Interviewer: This site asks an antibody to cover a hydrophobic stretch of helix while satisfying the amides and positively charged arginines around it. The target is an intracellular sulfur oxidation protein of the DsrE/DsrF family, from Pseudomonadota, and the binder is an Fv.

Target: MSENAVMRVVLHAPTPDALLRARNNAANLLREAPKAQIKIVVNAQAVVAALDSPHETLDAATWLCPNTLQRANRQTRDPLQVLPHGAILELAQLQQEGWLYVRA

Starting design: VH: QITLKESGPTLVKPTQTLTLTCTFSGFSFDNPDIYLSWIRQPPGKALEWLALIDRKSVTANNPSLKSRLTVTKDTSKNQVVLTMTNMDPVDTATYYCARVNDDGIIEYWGQGTLVTVSS VL: DIQMTQSPSSLSTSVGDRVTITCRASQGIYDELAWYQQKPGKAPKLLIYEASTLQSGVASRFSGSGSGTDFTFTISSLQPEDVATYFCQQYWSIPPTFGQGTKLEIK

Folding the sequences together gives this model.
Amino acid sequence: MSENAVMRVVLHAPTPDALLRARNNAANLLREAPKAQIKIVVNAQAVVAALDSPHETLDAATWLCPNTLQRANRQTRDPLQVLPHGAILELAQLQQEGWLYVRA
Amino acid sequence: QITLKESGPTLVKPTQTLTLTCTFSGFSFDNPDIYLSWIRQPPGKALEWLALIDRKSVTANNPSLKSRLTVTKDTSKNQVVLTMTNMDPVDTATYYCARVNDDGIIEYWGQGTLVTVSS
Amino acid sequence: DIQMTQSPSSLSTSVGDRVTITCRASQGIYDELAWYQQKPGKAPKLLIYEASTLQSGVASRFSGSGSGTDFTFTISSLQPEDVATYFCQQYWSIPPTFGQGTKLEIK
Repeated sequence: MSENAVMRVVLHAPTPDALLRARNNAANLLREAPKAQIKIVVNAQAVVAALDSPHETLDAATWLCPNTLQRANRQTRDPLQVLPHGAILELAQLQQEGWLYVRA
Repeated sequence: QITLKESGPTLVKPTQTLTLTCTFSGFSFDNPDIYLSWIRQPPGKALEWLALIDRKSVTANNPSLKSRLTVTKDTSKNQVVLTMTNMDPVDTATYYCARVNDDGIIEYWGQGTLVTVSS
Repeated sequence: DIQMTQSPSSLSTSVGDRVTITCRASQGIYDELAWYQQKPGKAPKLLIYEASTLQSGVASRFSGSGSGTDFTFTISSLQPEDVATYFCQQYWSIPPTFGQGTKLEIK
């Protein structure tokens, strides 16, 4: 971590309110640190919220839990991303890889 | 009836590799809402999450243990295997296998197996 | 990681008494806290999730309350079969973390 200037932050949003906070947090972080790498990981009730409430600039960095998509019987939309596995596993792997975890 | 049972050695010498097997029954591990986890409890200390594995053998390990942990599965035997390298006396603990849902709640636990690491 | 501080570490009381065990999180976890019971020689069992929701099949003398950082587990009237270790777990953030446990005994 010592000489790495690039911040890698994963923002976890399991509720619609957490999604709103994650979007605000991501926008603020990118304003202060434009080279930061951001993922917004969305599961539970926030998946439907993300589908229904587009965000012009942050949707491309927003990753939906595939398990929740299946349970809700919903299709993703561009430019939202879909995780290759469930959110709990992805969040654990990102932390193992050194991403800073923020529960929004 | 959902069951999980841990098996393996109860005594390990320092530097050796521990291999523990979790044999489960009563559910299919081909369900995206099911994860299997290894958790341990050193004597007199809090439980510590070790690792997680999903139906597609994608895994995540506790970062504090780095690459010491490997978790694999054998679906044909209803088994998940924990391998932990370079054992030390501080790794003495009861080791549990558990079934975890997509929210992170531990719905079912094994009885646990005590592993003592001693010269 | 979120630290869970559980107290007391052990408790000895009489049948019929009210038992109270507390769990404190090092940061807010809303209501995403579970309580588990482990009887001697048995696998742990989920009793309560979402801080206060009783798992199906769990006796009504068990209850939980709290939100944010301070949580309480209560047995309204202790029964002999309640001799066990009780522990809390947060599942708000990953990795999940646990209280050290409370060993409950009968005088």

How do they meet?

Designer: Every structure and binding effect here is a model's prediction, with nothing measured. Numbering is sequential along each chain; antibody residues are marked heavy or light, and the rest are the target's. Heavy Tyr35, heavy Leu52 and light Ile94 together cover Ile88, Leu89, Leu91 and Ala92. Heavy Asp33 and heavy Asp102 form salt bridges with Arg71, and light Glu32 with Arg103. This design is the reference until a better one replaces it.

Interviewer: Heavy Asp54 rests against Leu89. What does heavy Asp54→Asn do?

Designer: The mutant is predicted to bind worse and has no reliable pose. The substitution removes a charge at nearly constant size, and a contact with leucine does not explain why that matters.

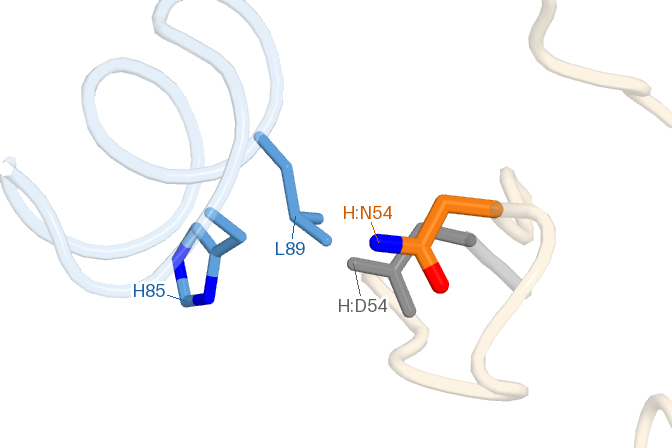
Heavy Asp54→Asn, with the old side chain gray, the new one orange, and target His85 and Leu89 blue. Each close-up shows one of several predicted models, with close polar atoms joined by dashes; the text follows the consensus of the predictions, so the two can differ.

Interviewer: What about heavy Asn101→Ser/light Trp92→Asp/light Ile94→Phe?

Designer: Heavy Asn101 grazes Ile88, and light Trp92 lies against Arg103 with a backbone hydrogen bond. Light Ile94 sits among Ile88, Leu91 and Ala92 and has a backbone hydrogen bond to Gln95. Predicted binding is worse. With the pose uncertain, this mutant cannot show which substitution is responsible.

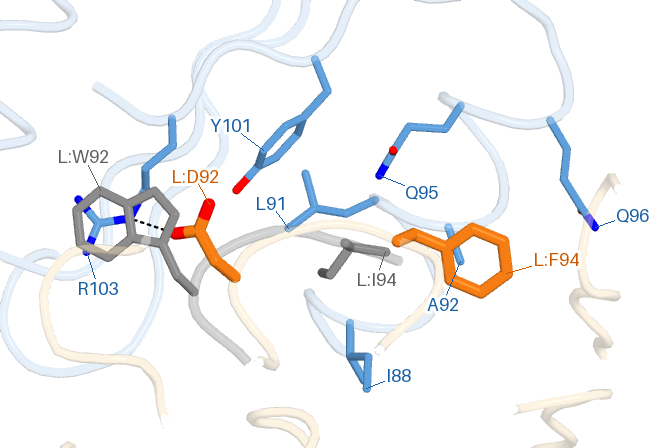
Light Trp92→Asp/light Ile94→Phe beside target Ile88, Leu91, Ala92 and Arg103.

Interviewer: And light Ile94→Phe alone, at that same hydrophobic cluster?

Designer: It too is predicted to bind worse, with no dependable placement. The ring is probably too bulky for a space that fits isoleucine, which could also account for the preceding result.

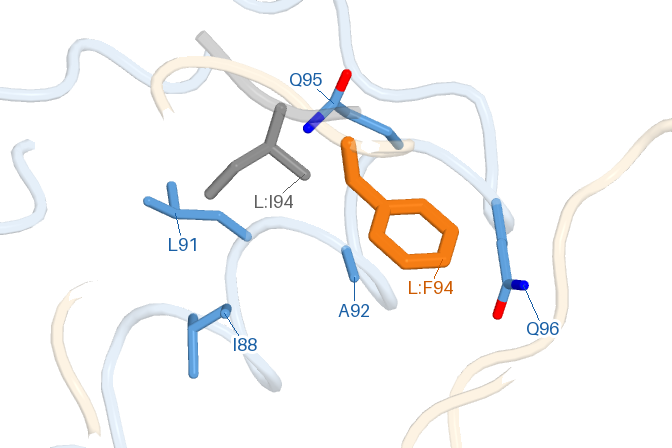
Light Ile94→Phe among target Ile88, Leu91, Ala92, Gln95 and Gln96.

Interviewer: How does heavy Asp54→Phe/heavy Asn61→Glu/heavy Asp102→Tyr fare?

Designer: In the reference, heavy Asp54 touches Leu89, and heavy Asn61 makes a backbone hydrogen bond to Gln96. Heavy Asp102 lies against Asn67, hydrogen-bonds to it and pairs with Arg71. The prediction is for worse binding, and the geometry is unresolved. Losing the salt bridge is one plausible cause.

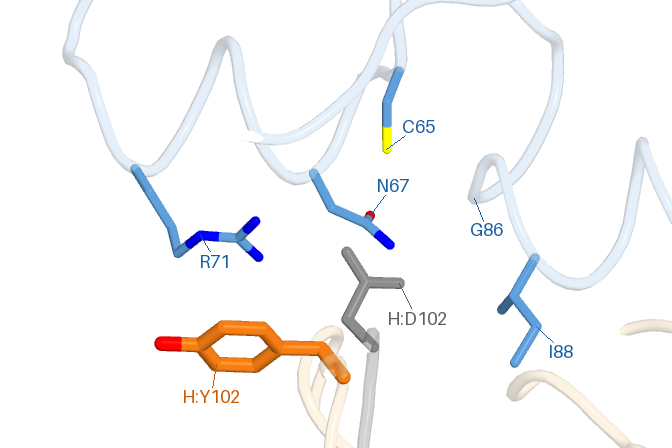
Heavy Asp102→Tyr, laid onto the reference pose, near target Asn67, Arg71 and Ile88.

Interviewer: Take heavy Asp54→Gly/heavy Asn61→Phe/light Ile94→Leu, where the old residues meet Leu89, Gln96 and the hydrophobic cluster, respectively.

Designer: That combination is predicted to bind worse, so the starting design remains the reference. No trustworthy pose emerges. Glycine may loosen CDR-H2, and leucine branches differently from isoleucine, but the effects cannot be separated.

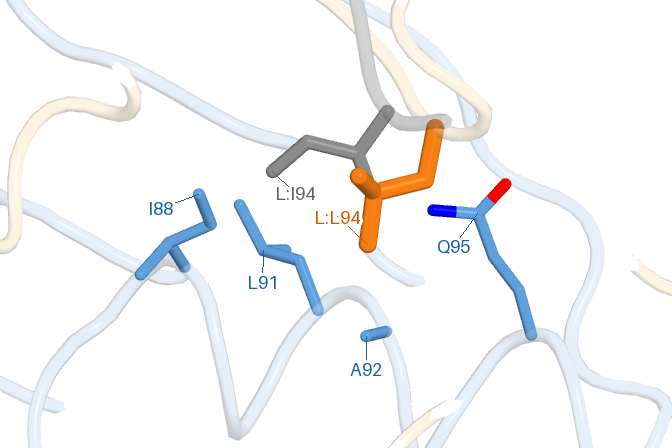
Light Ile94→Leu with target Ile88, Leu91, Ala92 and Gln95.

Interviewer: Heavy Thr59, in CDR-H2, has a backbone hydrogen bond to Gln93. What happens with heavy Thr59→Ser?

Designer: This mutant is predicted to bind better and becomes the reference. Serine keeps the same bond, so the contacts offer no reason why shedding a methyl group helps.

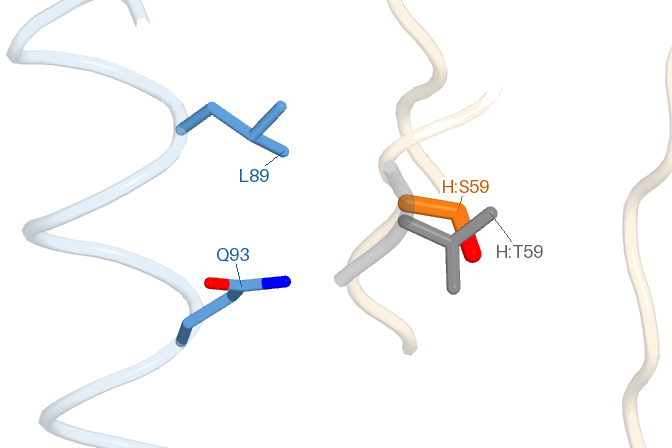
Heavy Thr59→Ser next to target Leu89 and Gln93.

Interviewer: And heavy Asp33→Glu, at the CDR-H1 salt bridge to Arg71?

Designer: Predicted binding is better, and the substitution is carried forward. Glutamate keeps the bridge and also lies against Asn67 and Arg71, though heavy Val58 loses contact with His85. The extra methylene probably adds contact surface while preserving the charge pairing.

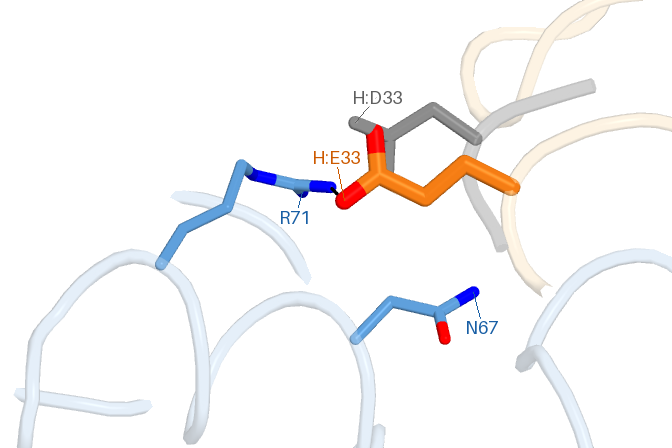
Heavy Asp33→Glu facing target Asn67 and Arg71.

Interviewer: Heavy Gly104, in CDR-H3, hardly reaches Ile88, and light Trp92, in CDR-L3, leans on Arg103. What comes of heavy Gly104→Trp/light Trp92→Asp?

Designer: The pair is predicted to bind far better, giving a new reference. Heavy Trp104 covers Ile88 and Ala92, while light Asp92 stays against Arg103 and forms a salt bridge with it. Light Tyr30 gains a hydrogen bond to Arg21 and contact with Arg103, heavy Val58 regains His85, and light Ser93 draws back from Tyr101. Filling a hydrophobic gap and matching a charge could both help, but neither is isolated.

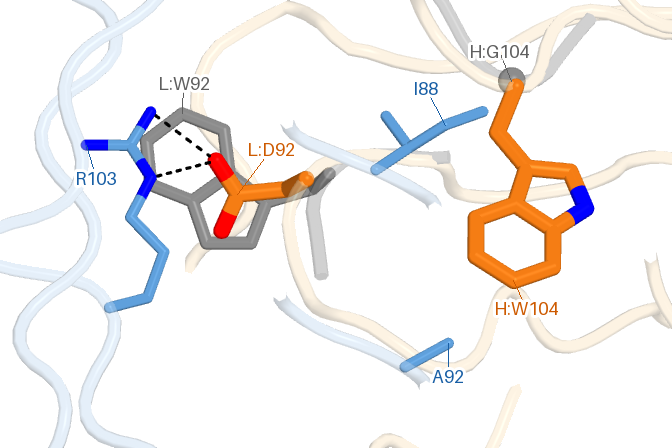
Heavy Gly104→Trp/light Trp92→Asp with target Ile88, Ala92 and Arg103.

Interviewer: What about heavy Glu33→Trp/heavy Tyr35→Thr?

Designer: Heavy Glu33 touches Asn67 and pairs with Arg71; heavy Tyr35 hydrogen-bonds to Asn67 and covers Ile88 and Leu89. Without them, the antibody is predicted to bind far worse and cannot be placed with confidence. It presumably suffers from giving up a charge partner, an aromatic cover for the helix, or both.

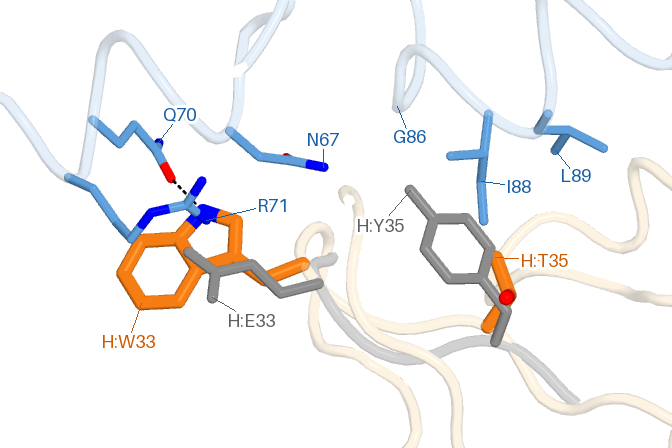
Heavy Glu33→Trp/heavy Tyr35→Thr near target Asn67, Arg71, Ile88 and Leu89.

Interviewer: Heavy Trp104 spans Ile88 and Ala92. How does heavy Trp104→Tyr compare?

Designer: Tyrosine gives worse predicted binding. It reaches Ile88 but misses Ala92, suggesting that the larger double ring is needed to span both.

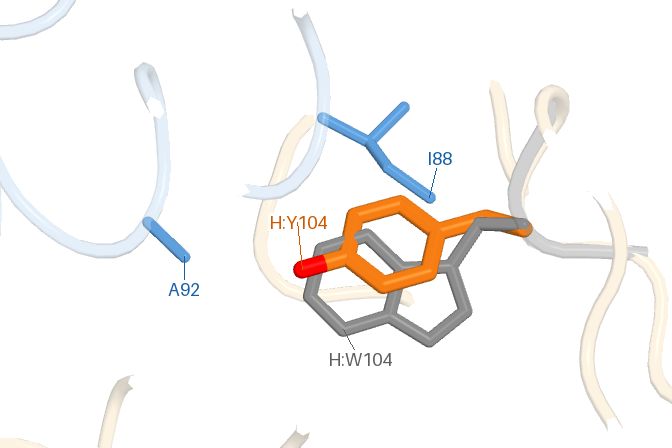
Heavy Trp104→Tyr beside target Ile88 and Ala92.

Interviewer: And heavy Leu52→Tyr, where the CDR-H2 leucine meets Ile88 and Leu89?

Designer: It is predicted to bind worse. Tyrosine keeps both contacts, but heavy Trp104 shifts from Ala92 to His12 and Leu91. Light Ile94 loses the contact and backbone hydrogen bond it has with Tyr101 in the reference, and light Ser93 touches that residue instead. The added bulk seems to disturb its neighbours.

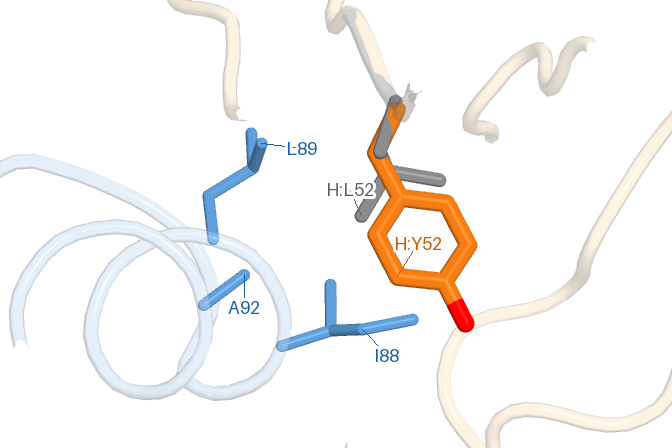
Heavy Leu52→Tyr with target Ile88, Leu89 and Ala92.

Interviewer: Heavy Pro32 has a backbone hydrogen bond to Asn67, and light Asp92 pairs with Arg103. What does heavy Pro32→Tyr/light Asp92→Tyr give?

Designer: Worse predicted binding. Heavy Tyr32 keeps the bond and adds contact with Asn67 and Gln70. Light Tyr92 still touches Arg103, with a hydrogen bond replacing the salt bridge. Light Tyr30 lets go of Arg21 and Arg103, and heavy Glu33 of Asn67. The lost charge pairing may outweigh the added surface, though either substitution could be responsible.

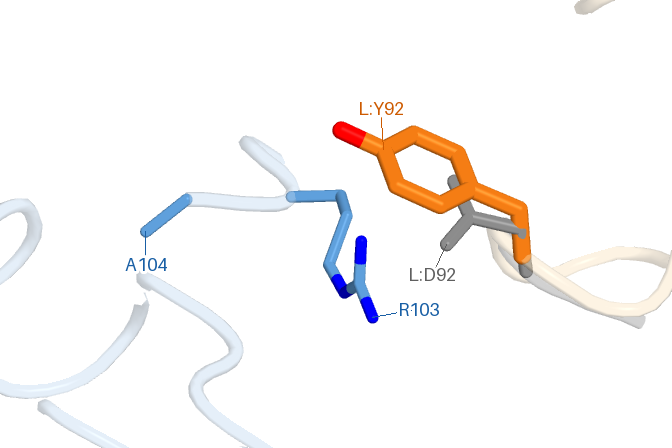
Light Asp92→Tyr next to target Arg103 and Ala104.

Interviewer: What does light Ile94→Phe do in the present reference?

Designer: Here the isoleucine touches Ile88, Leu91, Ala92 and Tyr101, with backbone hydrogen bonds to Gln95 and Tyr101. The mutant is predicted to bind far worse. Phenylalanine retains only Ala92, which heavy Trp104 loses, while light Ser93 picks up Tyr101. A penalty in both backgrounds suggests that this spot selects for shape as well as hydrophobicity.

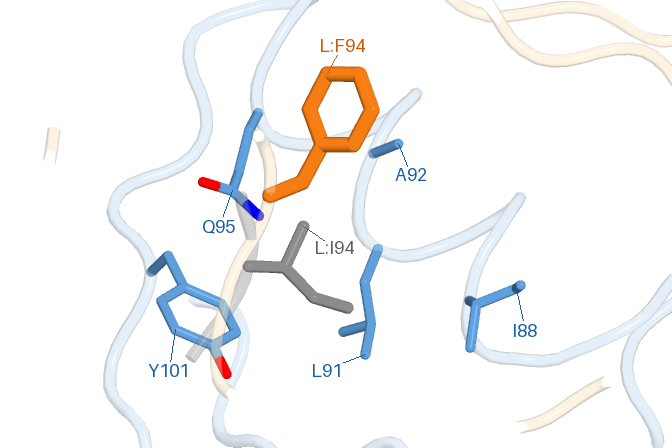
Light Ile94→Phe among target Ile88, Leu91, Ala92, Gln95 and Tyr101.

Interviewer: Heavy Asn101 just brushes Ile88, as light Ser93 does Tyr101 and Arg103. What about heavy Asn101→Thr/light Ser93→Ala?

Designer: Predicted binding is about the same, and the reference stands. Heavy Thr101 remains marginal, and light Ala93 settles against Tyr101. Both positions appear peripheral enough to tolerate these small changes.

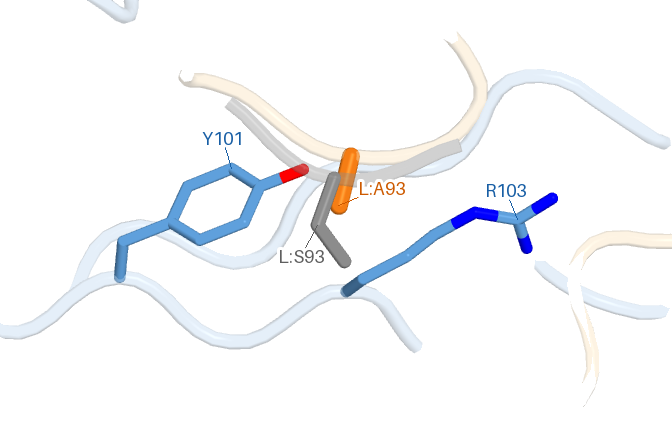
Light Ser93→Ala near target Tyr101 and Arg103.

Interviewer: And heavy Asp54→Asn/heavy Asp103→Tyr/light Tyr30→Arg?

Designer: Heavy Asp54 rests on Leu89 and heavy Asp103 skims Ile88, while light Tyr30, in CDR-L1, hydrogen-bonds to Arg21 and touches Arg103. The mutant is predicted to bind better, and all three substitutions enter the reference. Heavy Asn54 keeps Leu89, heavy Tyr103 only grazes Ala44, Arg71 and Ile88, and light Arg30 meets Thr15 while sitting near the like charge of Arg103. Heavy Tyr35 loses its bond to Asn67, and heavy Val58 its contact with His85.

These contacts do not explain the gain. Since heavy Asp54→Asn alone is unfavorable in the starting design, either its effect depends on context or its companions outweigh it.

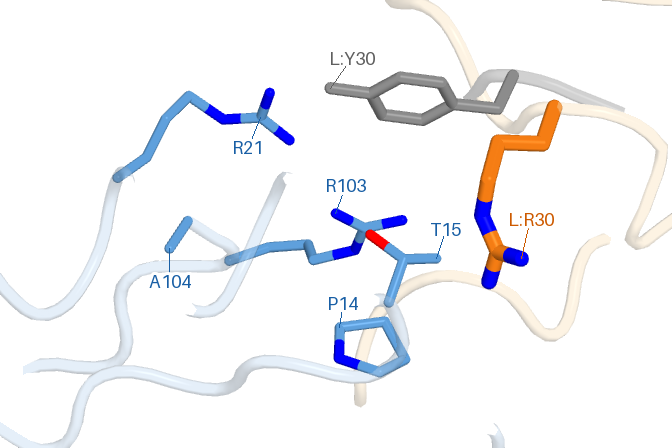
Light Tyr30→Arg with target Pro14, Thr15, Arg21 and Arg103.

Interviewer: What happens with heavy Tyr35→Arg/heavy Asn61→Tyr/heavy Asp102→Ile?

Designer: Heavy Tyr35 covers Ile88 and Leu89, heavy Asn61 has its backbone bond to Gln96, and heavy Asp102 engages Asn67 and Arg71. Far worse binding is predicted, with no credible pose. A charge beside the hydrophobic helix and a hydrocarbon beside Arg71 both look mismatched, although the individual costs are unknown.

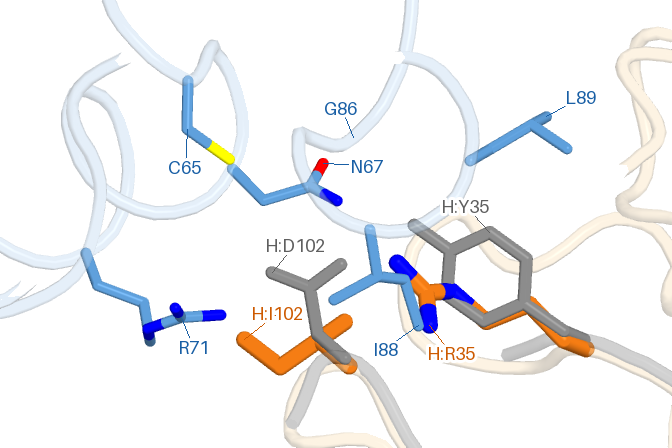
Heavy Tyr35→Arg/heavy Asp102→Ile, laid onto the reference pose, near target Asn67, Arg71, Ile88 and Leu89.

Interviewer: Heavy Leu52 touches Ile88 and Leu89, and heavy Trp104 touches Ile88 and Ala92. How does heavy Leu52→Phe/heavy Trp104→Phe fare?

Designer: It is predicted to bind far worse and is set aside. Heavy Phe52 adds Ala92 to its contacts, heavy Phe104 keeps only Ile88, and heavy Glu33 no longer lies snugly against Arg71. This echoes the single tyrosine mutants and suggests that bulk added at one position cannot replace bulk removed from the other.

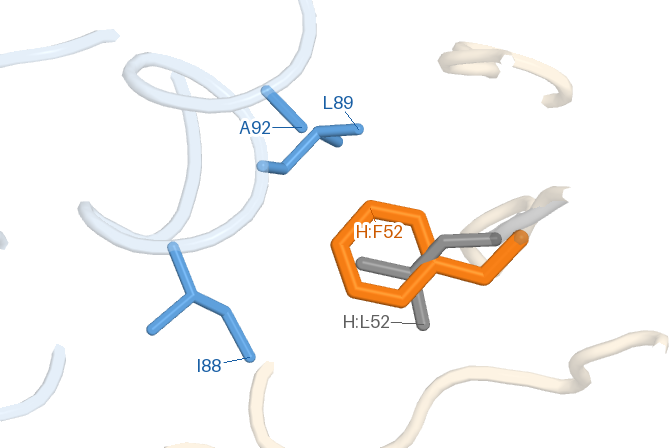
Heavy Leu52→Phe beside target Ile88, Leu89 and Ala92.

Interviewer: Which design is best overall?

Designer: The one carrying heavy Asp33→Glu/heavy Asp54→Asn/heavy Thr59→Ser/heavy Asp103→Tyr/heavy Gly104→Trp/light Tyr30→Arg/light Trp92→Asp. It is predicted to bind far better than the start, and its interface is modelled with confidence.

Final design: VH: QITLKESGPTLVKPTQTLTLTCTFSGFSFDNPEIYLSWIRQPPGKALEWLALINRKSVSANNPSLKSRLTVTKDTSKNQVVLTMTNMDPVDTATYYCARVNDYWIIEYWGQGTLVTVSS VL: DIQMTQSPSSLSTSVGDRVTITCRASQGIRDELAWYQQKPGKAPKLLIYEASTLQSGVASRFSGSGSGTDFTFTISSLQPEDVATYFCQQYDSIPPTFGQGTKLEIK

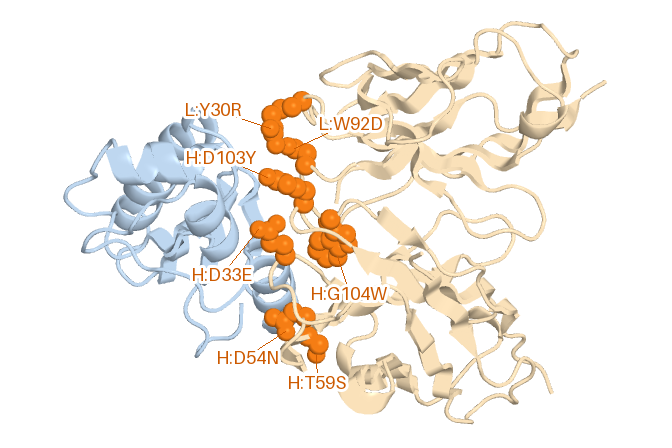
The whole final complex, with the target pale blue, the antibody pale orange and the side chains that differ from the start as orange spheres.

Interviewer: What does this target want from a binder?

Designer: The predictions favor a closely fitted hydrophobic cover for Ile88, Leu89, Leu91 and Ala92. That means isoleucine at light 94, leucine at heavy 52 and tryptophan at heavy 104, each supported by a single substitution, and probably tyrosine at heavy 35.

Around that core, they favor acids facing the arginines: glutamate at heavy 33 for Arg71 and, on the evidence of combined substitutions, aspartate at heavy 102 for Arg71 and at light 92 for Arg103. Backbone hydrogen bonds to Gln93, Gln95 and Gln96 line the edge, where serine is preferred to threonine at heavy 59.

They argue against phenylalanine at light 94, an aromatic ring at heavy 52, a smaller ring at heavy 104, and trading those acids for bulky neutral side chains.